We start with a nanobody that has no settled seat on its target, a bacterial class II aldolase/adducin N-terminal domain-containing protein. When the two are modelled together, no placement is convincing enough to tell us which residues meet.

Here is the target: MSVTEIRNAPARVVDESDPRFRIAAARRILHREGLDSQVGGHVSLRVPGEEAFLVTPFQYFDETLPQHVSKVGFDMDVLEQGTLPASVGITFHASIYRARPDVQCVIHTHARNMSVLSTTDVPFDVYYDYAALLLDEVVPWVDDPQLVPSEEGELMVEVLGDRKALLMGHHGSLHVGDSLEHVTMEALIMELCAGYQLAAMAVGGKPLDRTRAESYRTAYLKYGFREQMWAANYRRLLRSDPDLFAVLRAG

And here is the starting binder: EVQLLESGGGEVQPGGSLRLSCAASGFTFSESIMSWYRQAPGKQREWVSVILRSGKALYAESVKGRFTISRDNAKNTLYLQMSSLRAEDTAVYYCAKLDYSPHVPFRIYWGQGTLVTVKP

Predicted structure:
Amino acid sequence: MSVTEIRNAPARVVDESDPRFRIAAARRILHREGLDSQVGGHVSLRVPGEEAFLVTPFQYFDETLPQHVSKVGFDMDVLEQGTLPASVGITFHASIYRARPDVQCVIHTHARNMSVLSTTDVPFDVYYDYAALLLDEVVPWVDDPQLVPSEEGELMVEVLGDRKALLMGHHGSLHVGDSLEHVTMEALIMELCAGYQLAAMAVGGKPLDRTRAESYRTAYLKYGFREQMWAANYRRLLRSDPDLFAVLRAG
Amino acid sequence: EVQLLESGGGEVQPGGSLRLSCAASGFTFSESIMSWYRQAPGKQREWVSVILRSGKALYAESVKGRFTISRDNAKNTLYLQMSSLRAEDTAVYYCAKLDYSPHVPFRIYWGQGTLVTVKP
Repeated sequence: MSVTEIRNAPARVVDESDPRFRIAAARRILHREGLDSQVGGHVSLRVPGEEAFLVTPFQYFDETLPQHVSKVGFDMDVLEQGTLPASVGITFHASIYRARPDVQCVIHTHARNMSVLSTTDVPFDVYYDYAALLLDEVVPWVDDPQLVPSEEGELMVEVLGDRKALLMGHHGSLHVGDSLEHVTMEALIMELCAGYQLAAMAVGGKPLDRTRAESYRTAYLKYGFREQMWAANYRRLLRSDPDLFAVLRAG
Repeated sequence: EVQLLESGGGEVQPGGSLRLSCAASGFTFSESIMSWYRQAPGKQREWVSVILRSGKALYAESVKGRFTISRDNAKNTLYLQMSSLRAEDTAVYYCAKLDYSPHVPFRIYWGQGTLVTVKP
């Protein structure tokens, strides 16, 4: 019996700026911070100057390496096959990239706290100061199983508008933004803050008033909190995920 | 107060046509995402079509090519033009407003419904 070989993309000289390496690093960070749900979720990155994106396969987040990442056109043709097939259910990534030229990264998670919050009638809000980075940026979403993937993507684009995130009822989350690092950190922040919100709600906590929330957002953006948080998580990977960094030495 | 009032239902022969209307008030219609759903006897309510703020329309596979959703923002009215009707299209048709907002949970506002009967 003949089995079709899964072909590994040849390793090329890779440095830390390689987009496939950056995607793998983001997957490792998401795993370490508990935003993976077994194998559910995807990370993608726009290919500059092309109607295409790089996307992760269906796998555990802590096993992702640069060679696993595929390049997929906005028409859903596989342009560069990673050593594992690209995840299914990624059509909405293409829809978002077509509609939002400012978006460079799309992340989908089934993370626990965001998913639990999404089952309630309470929207995501600023119960913990880090959530101010997402003030007015999180829109509720409810799946409609009767929509085909392209229709789902178009409705998601409409619902998302110019915002950063969907809180997906009984499902998980969708995050978009201007860089892999920002989107990864905002997903982490949203999951952390959803956990604080759930705990606060259980003891009668209230969200921060708008004026104070806006002040925190301004301060966190001014001091580069997302960028510093990425750097700290990345430094942790140097200690925790040596297999990821072995790719750099192979060049 | 969101109000949605459907009209235009009735009895029709197979292969016939009907046009449903939904008069909307109590919200900014032009900024809304509007939809049609239907419920046949003994079945769950199912999605039929949605029209986005841009005017882009999406359809359930079972009605694609036969139904056309449209909106008239000047008249605050949603339409569903149904053609090539079949017995399985018999249902109560509901106008719906899909309310996506960052400060409130997702909500669907429903009309009272209008009955469409396609004769056997």

Every structure and outcome we discuss is a computed view of the interface, not a laboratory result. Residues are numbered straight along each chain, without an antibody numbering scheme. Each mutant is made from the best design so far, the incumbent, and compared with it.

Within the binder's CDR3, the P105K change is not predicted to alter affinity for the target. A rigid proline gives way to a flexible, positively charged lysine, and neither version docks convincingly. The proline ring seems dispensable at this stage, but with nothing gained, we keep the starting design.

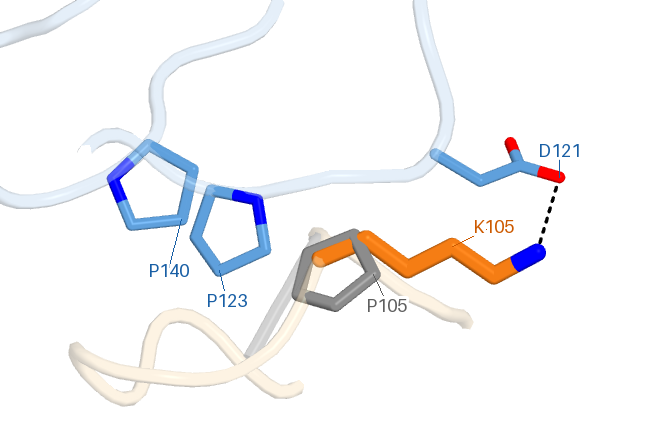
P105K is shown with the old side chain in gray, the new one in orange, and target Asp121, Pro123 and Pro140 in blue. The close-ups each come from a single predicted structure, whose polar contacts are dashed; the discussion ignores those that don't recur across predictions.

The short version for R53N in CDR2 with V104I in CDR3: worse binding is predicted. One replacement trades a long, charged side chain for a short amide, and the other adds a carbon to a branched hydrophobe. With no reliable contacts before or after, this mutant cannot tell us which is responsible.

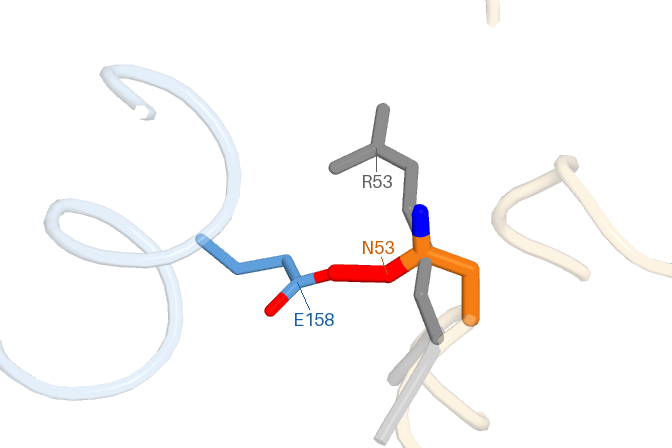
R53N appears with target Glu158.

Predicted affinity after K56I, in CDR2, stands below that of the incumbent. Isoleucine removes a positive charge and brings bulk close to the backbone. The charge may be useful, though the placement is too uncertain to identify a partner for it.

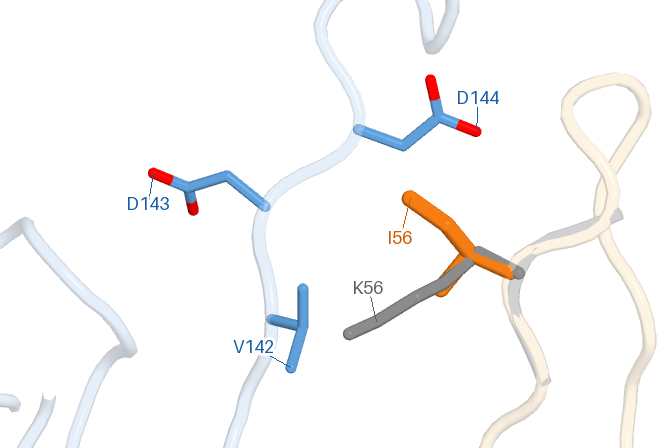
K56I is shown with target Val142, Asp143 and Asp144, the old binder laid onto the new pose.

Together, L58Q in CDR2 and S101D in CDR3 decrease the binder's expected affinity. A hydrophobic leucine becomes polar, and a small neutral serine becomes acidic. Either could be costly, and without a dependable pose we cannot separate them.

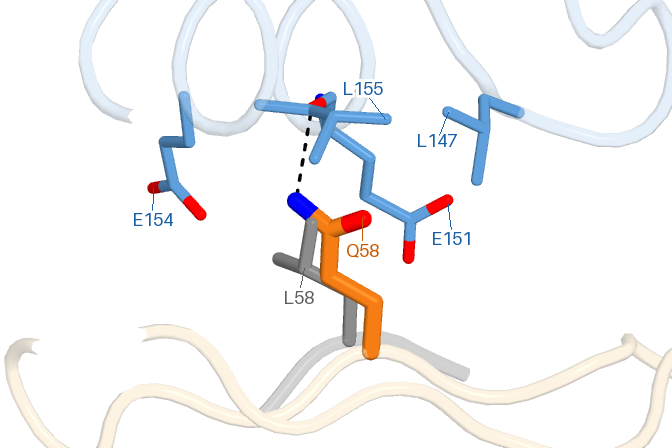
L58Q is drawn with target Leu147, Glu151, Glu154 and Leu155.

For L58E with P105I, the computed verdict is likely worse binding. Here CDR2 gains a negative charge while CDR3 swaps proline for a branched hydrophobe, and the binder remains unplaced. Both mutants lacking the binder's Leu58 lose ground, which hints that leucine is useful there, although each carries a second replacement.

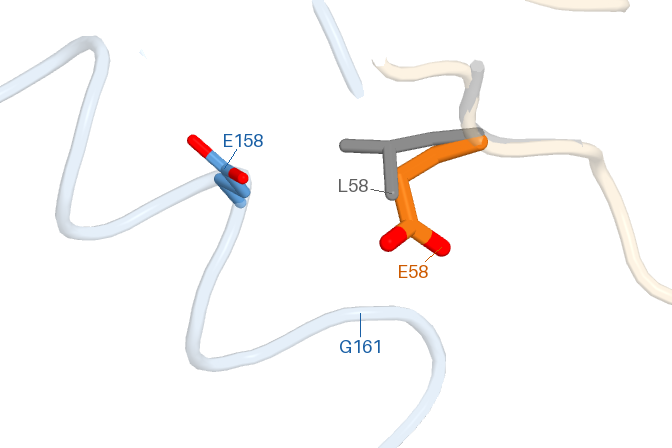
L58E appears with target Glu158 and Gly161, the old binder overlaid on the new pose.

Modelled affinity after K56R and P105N stands level with the incumbent's. Arginine preserves the CDR2 charge that isoleucine removed, and asparagine is another polar substitute for the CDR3 proline. That fits a preference for positive charge at position 56, but there is still no trustworthy interface to confirm it, and neither replacement is kept.

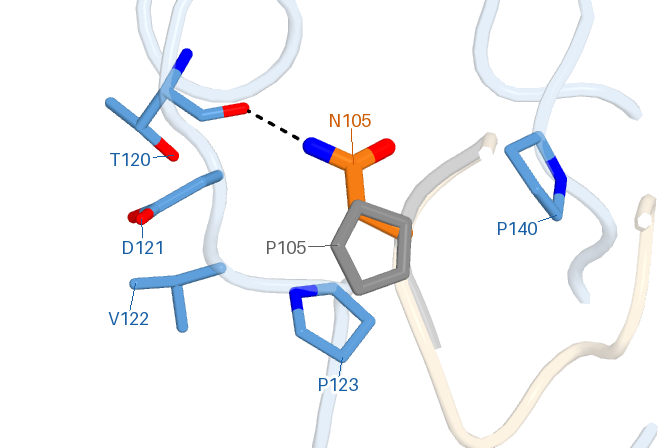
P105N is shown with target Thr120, Asp121, Val122, Pro123 and Pro140.

Making L52K in CDR2 and H103R in CDR3 lowers the predicted affinity. Both introduce long, positively charged side chains, and the binder still finds no definite site. Simply adding positive charge, it seems, is not enough.

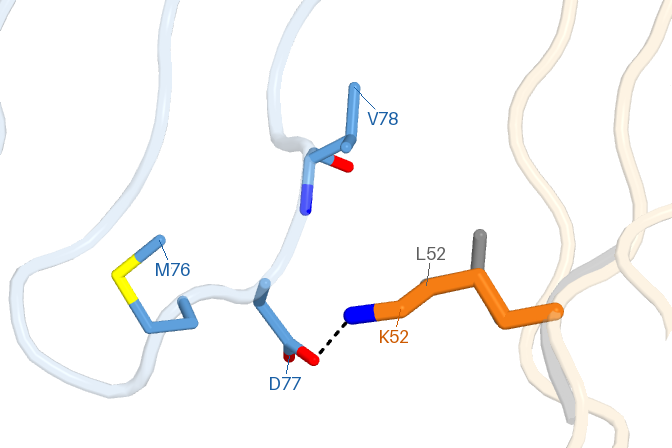
L52K is drawn with target Met76, Asp77 and Val78, the old binder superimposed on the new pose.

In brief, R53I is expected to mean worse binding. This time the binder's Arg53 changes alone, so the loss belongs to that CDR2 position. We have no firm contacts to explain it, but isoleucine lacks both the reach and the charge of arginine.

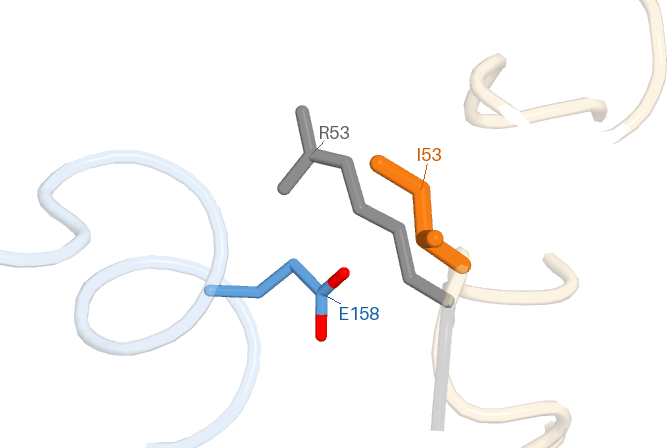
R53I is shown with target Glu158.

Computed affinity after V104I and F106Y, both in CDR3, stands about level with that of the incumbent. Yet where the incumbent has no clear placement, this mutant has one we can read. Its Tyr106, a phenylalanine with an added hydroxyl, rests against target Pro140 and Val142, a natural surface for an aromatic ring. Its Ile104 only grazes target Pro123 and Pro140. The clearer pose brings no overall advantage, so the starting design stays.

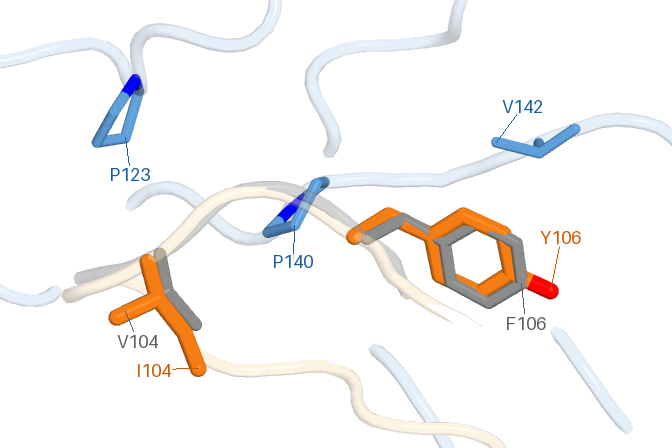
F106Y and V104I appear with target Pro123, Pro140 and Val142.

Within CDR3, the paired Y100I and S101G changes decrease the modelled affinity. The loop loses an aromatic ring and, next door, gains the backbone freedom of glycine. Neither this mutant nor the incumbent sits securely, so the cause remains open.

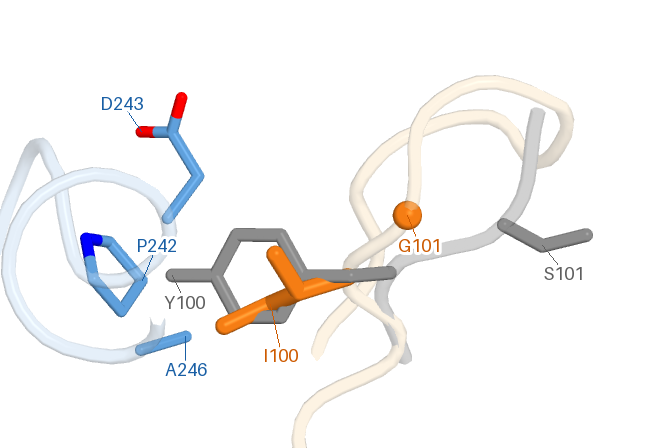
Y100I and S101G are shown with target Pro242, Asp243 and Ala246, the old binder laid onto the new pose.

The short version for R53W: predicted weaker binding. Tryptophan offers plenty of surface, but the docking stays unresolved. An amide, a branched hydrophobe and a large aromatic have now all appeared at this CDR2 position in losing mutants, suggesting that it favors something flexible and positively charged.

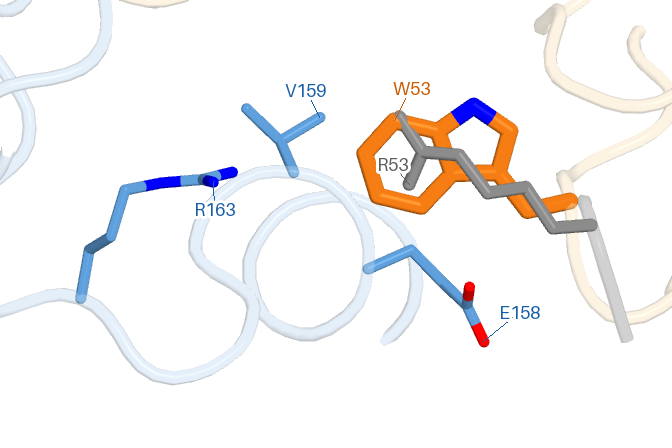
R53W is drawn with target Glu158, Val159 and Arg163.

Expected affinity after I33D, in CDR1, falls below the incumbent's. Aspartate puts a negative charge where there was a hydrocarbon side chain. That would be costly if the position needs to be buried, though we have no credible pose here to show it.

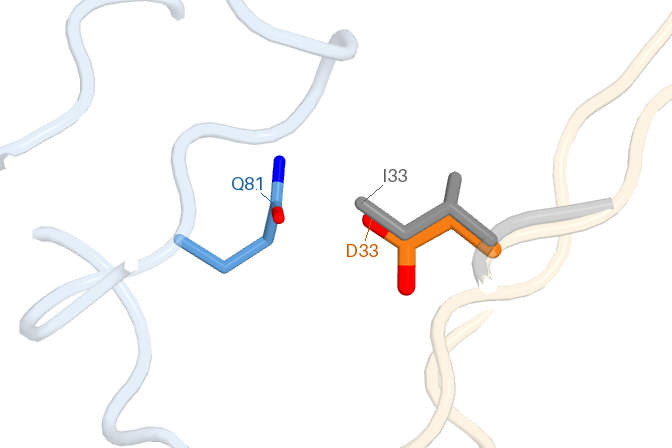
I33D appears with target Gln81, the old binder overlaid on the new pose.

On its own, V104I leaves the predicted affinity essentially unchanged. The slightly larger CDR3 side chain does not settle the binder, and we do not keep it. It does help us read the earlier pairs: the loss alongside R53N probably comes from the asparagine, and the readable pose alongside F106Y probably depends on the tyrosine.

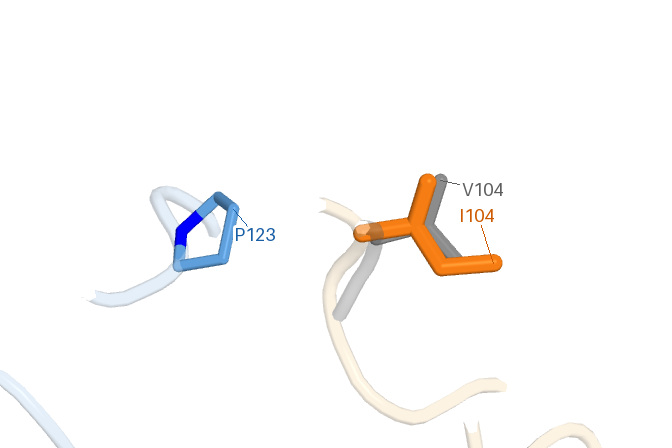
V104I is shown with target Pro123.

For S101Q with F106Y, both in CDR3, the predicted result is better binding. The binder goes from an uncertain placement to a defined one, with Tyr106 again lying against target Pro140 and Val142, while Gln101 just brushes target Val139 and Pro140. The recurring ring contact suggests an anchor. Still, tyrosine gave no gain when paired with V104I, and glutamine has not been tested alone, so the credit goes to the pair. Both replacements enter the new incumbent.

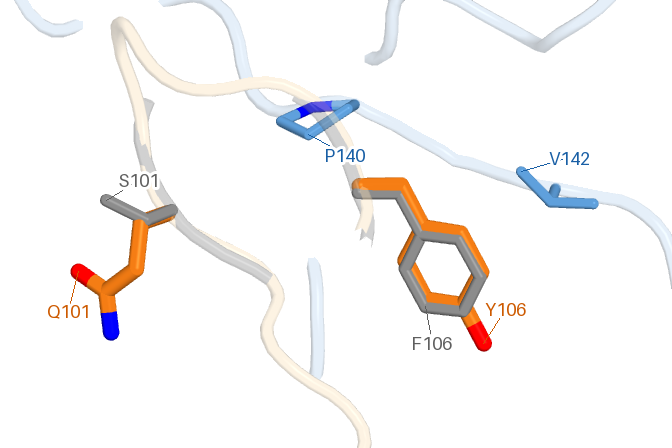
F106Y and S101Q are drawn with target Pro140 and Val142.

Predicted affinity after Q101G stands above that of this new incumbent. Locally, little changes, since glycine skims target Val139 and Pro140 much as glutamine does. The differences lie elsewhere. The binder's Ile33 gains packing against target Leu155, its His103 against target Asp125, and its Tyr106 against target Trp141. In exchange, the binder's Tyr100 leaves that tryptophan, and His103 loses both its packing on target Asp136 and its hydrogen bond to that residue's backbone.

One reading is that a small, flexible residue lets CDR3 settle differently and bring nonpolar surfaces together. Glycine also appeared here in a losing mutant, but with Y100I and without Tyr106, so its benefit may depend on its neighbors. We carry Gly101 forward.

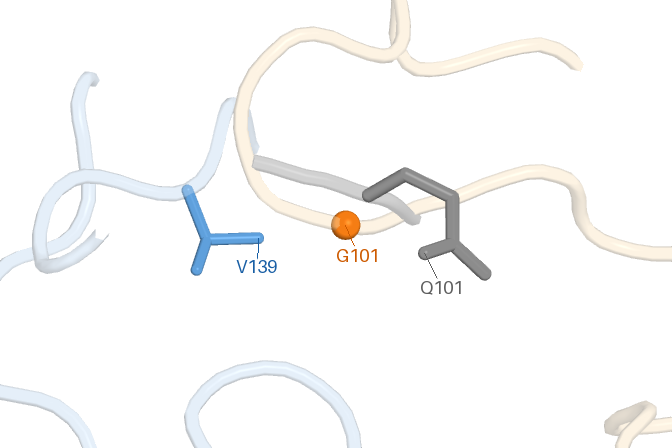
Q101G appears with target Val139.

Within CDR2, L52M and R53K together increase the binder's predicted affinity. Leu52 reaches only target Glu158, whereas Met52 lies along Glu154, Leu155 and Glu158 on a target helix. Its longer, unbranched chain plausibly fits better across the leucine and the carbon stems of the glutamates. Lysine is long too, but it places a charge at position 52, which may partly explain the earlier loss.

Next door, Lys53 keeps the backbone hydrogen bond that Arg53 makes to target Glu158, while giving up arginine's packing on that residue. Unlike the other replacements at position 53, it retains a positive charge near this acidic helix. We cannot divide the credit, and both replacements join the incumbent.

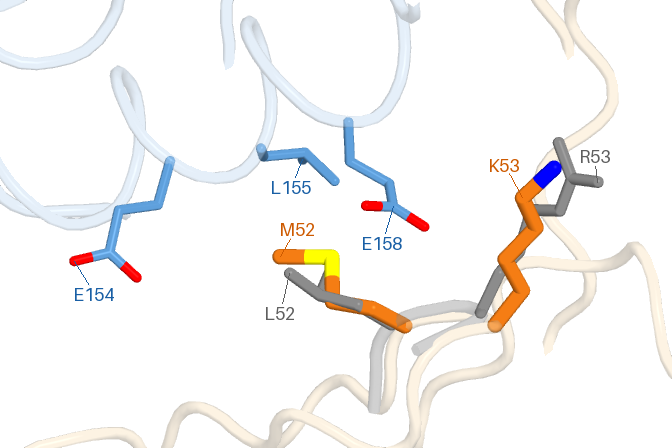
L52M and R53K are shown with target Glu154, Leu155 and Glu158.

The short version for Y106G: far worse binding is expected. In the incumbent, this CDR3 tyrosine nestles against target Pro140, Trp141, Val142 and Val159, spanning the strand region and the helix. Glycine removes the whole side chain, and the binder no longer has a defined position on the target. That strongly suggests the ring anchors the interface, and Tyr106 stays.

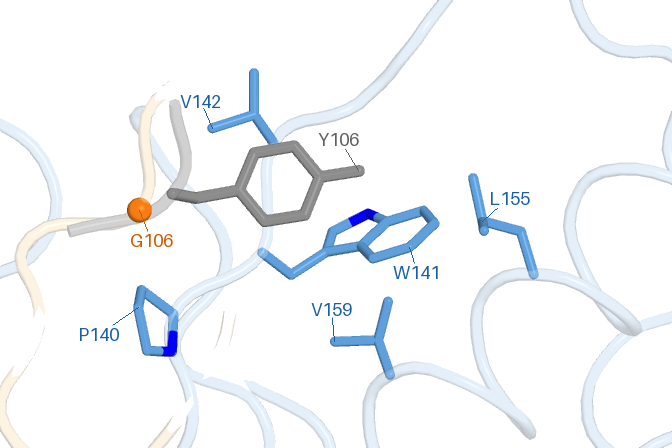
Y106G is drawn with target Pro140, Trp141, Val142, Leu155 and Val159.

The best design overall therefore carries L52M, R53K, S101G and F106Y. It is predicted to bind far better than the start, although confidence in its interface is only moderate.

Here is its sequence: EVQLLESGGGEVQPGGSLRLSCAASGFTFSESIMSWYRQAPGKQREWVSVIMKSGKALYAESVKGRFTISRDNAKNTLYLQMSSLRAEDTAVYYCAKLDYGPHVPYRIYWGQGTLVTVKP

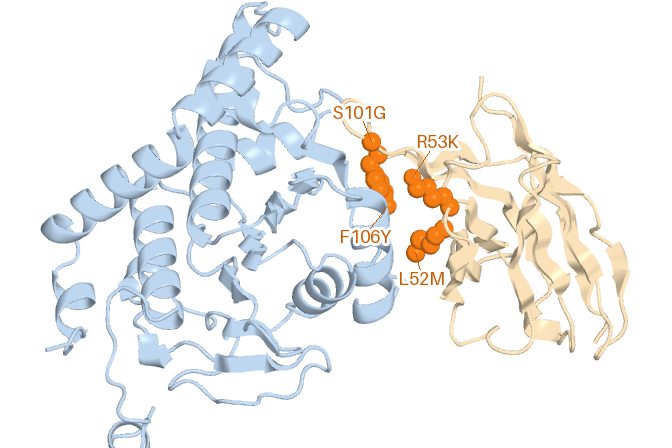
The whole final complex is shown with the target in pale blue, the binder in pale orange, and the side chains that differ from the start as orange spheres.

So what does this target want? Above all, the predictions favor a tyrosine at binder position 106, covering the hydrophobic patch of target Pro140, Trp141, Val142 and Val159. With that ring in place, they prefer glycine to glutamine at 101. The rest of CDR3 spreads around it: Tyr100 meets target Val159, Pro102 lies against target Asp136, Val139 and Arg163, His103 hydrogen-bonds to target Asp136 in the final model, and Arg107 forms a salt bridge with target Asp121.

Along the target's helix, the predictions favor hydrophobic side chains flanked by positive charge. The binder's Ile33 and Met52 cover target Leu155 and nearby glutamates, and its Leu58 rests on target Glu151. Its Lys56 pairs with target Glu154, while Lys53 holds target Glu158 through the binder's backbone. The framework contributes too, with Arg45 and Trp47 making backbone hydrogen bonds to target Gln146, although neither position is tested.

What the predictions disfavor most is stripping the ring from position 106. They also argue against an acid at 33, against losing the positive charge at 53 or 56 and, less certainly, against a polar or acidic residue at 58. Positions 104 and 105 appear to tolerate some change while offering little reward. The favored binder sets an aromatic anchor on the hydrophobic patch and meets the acidic helix beside it with nonpolar packing and well-placed basic side chains.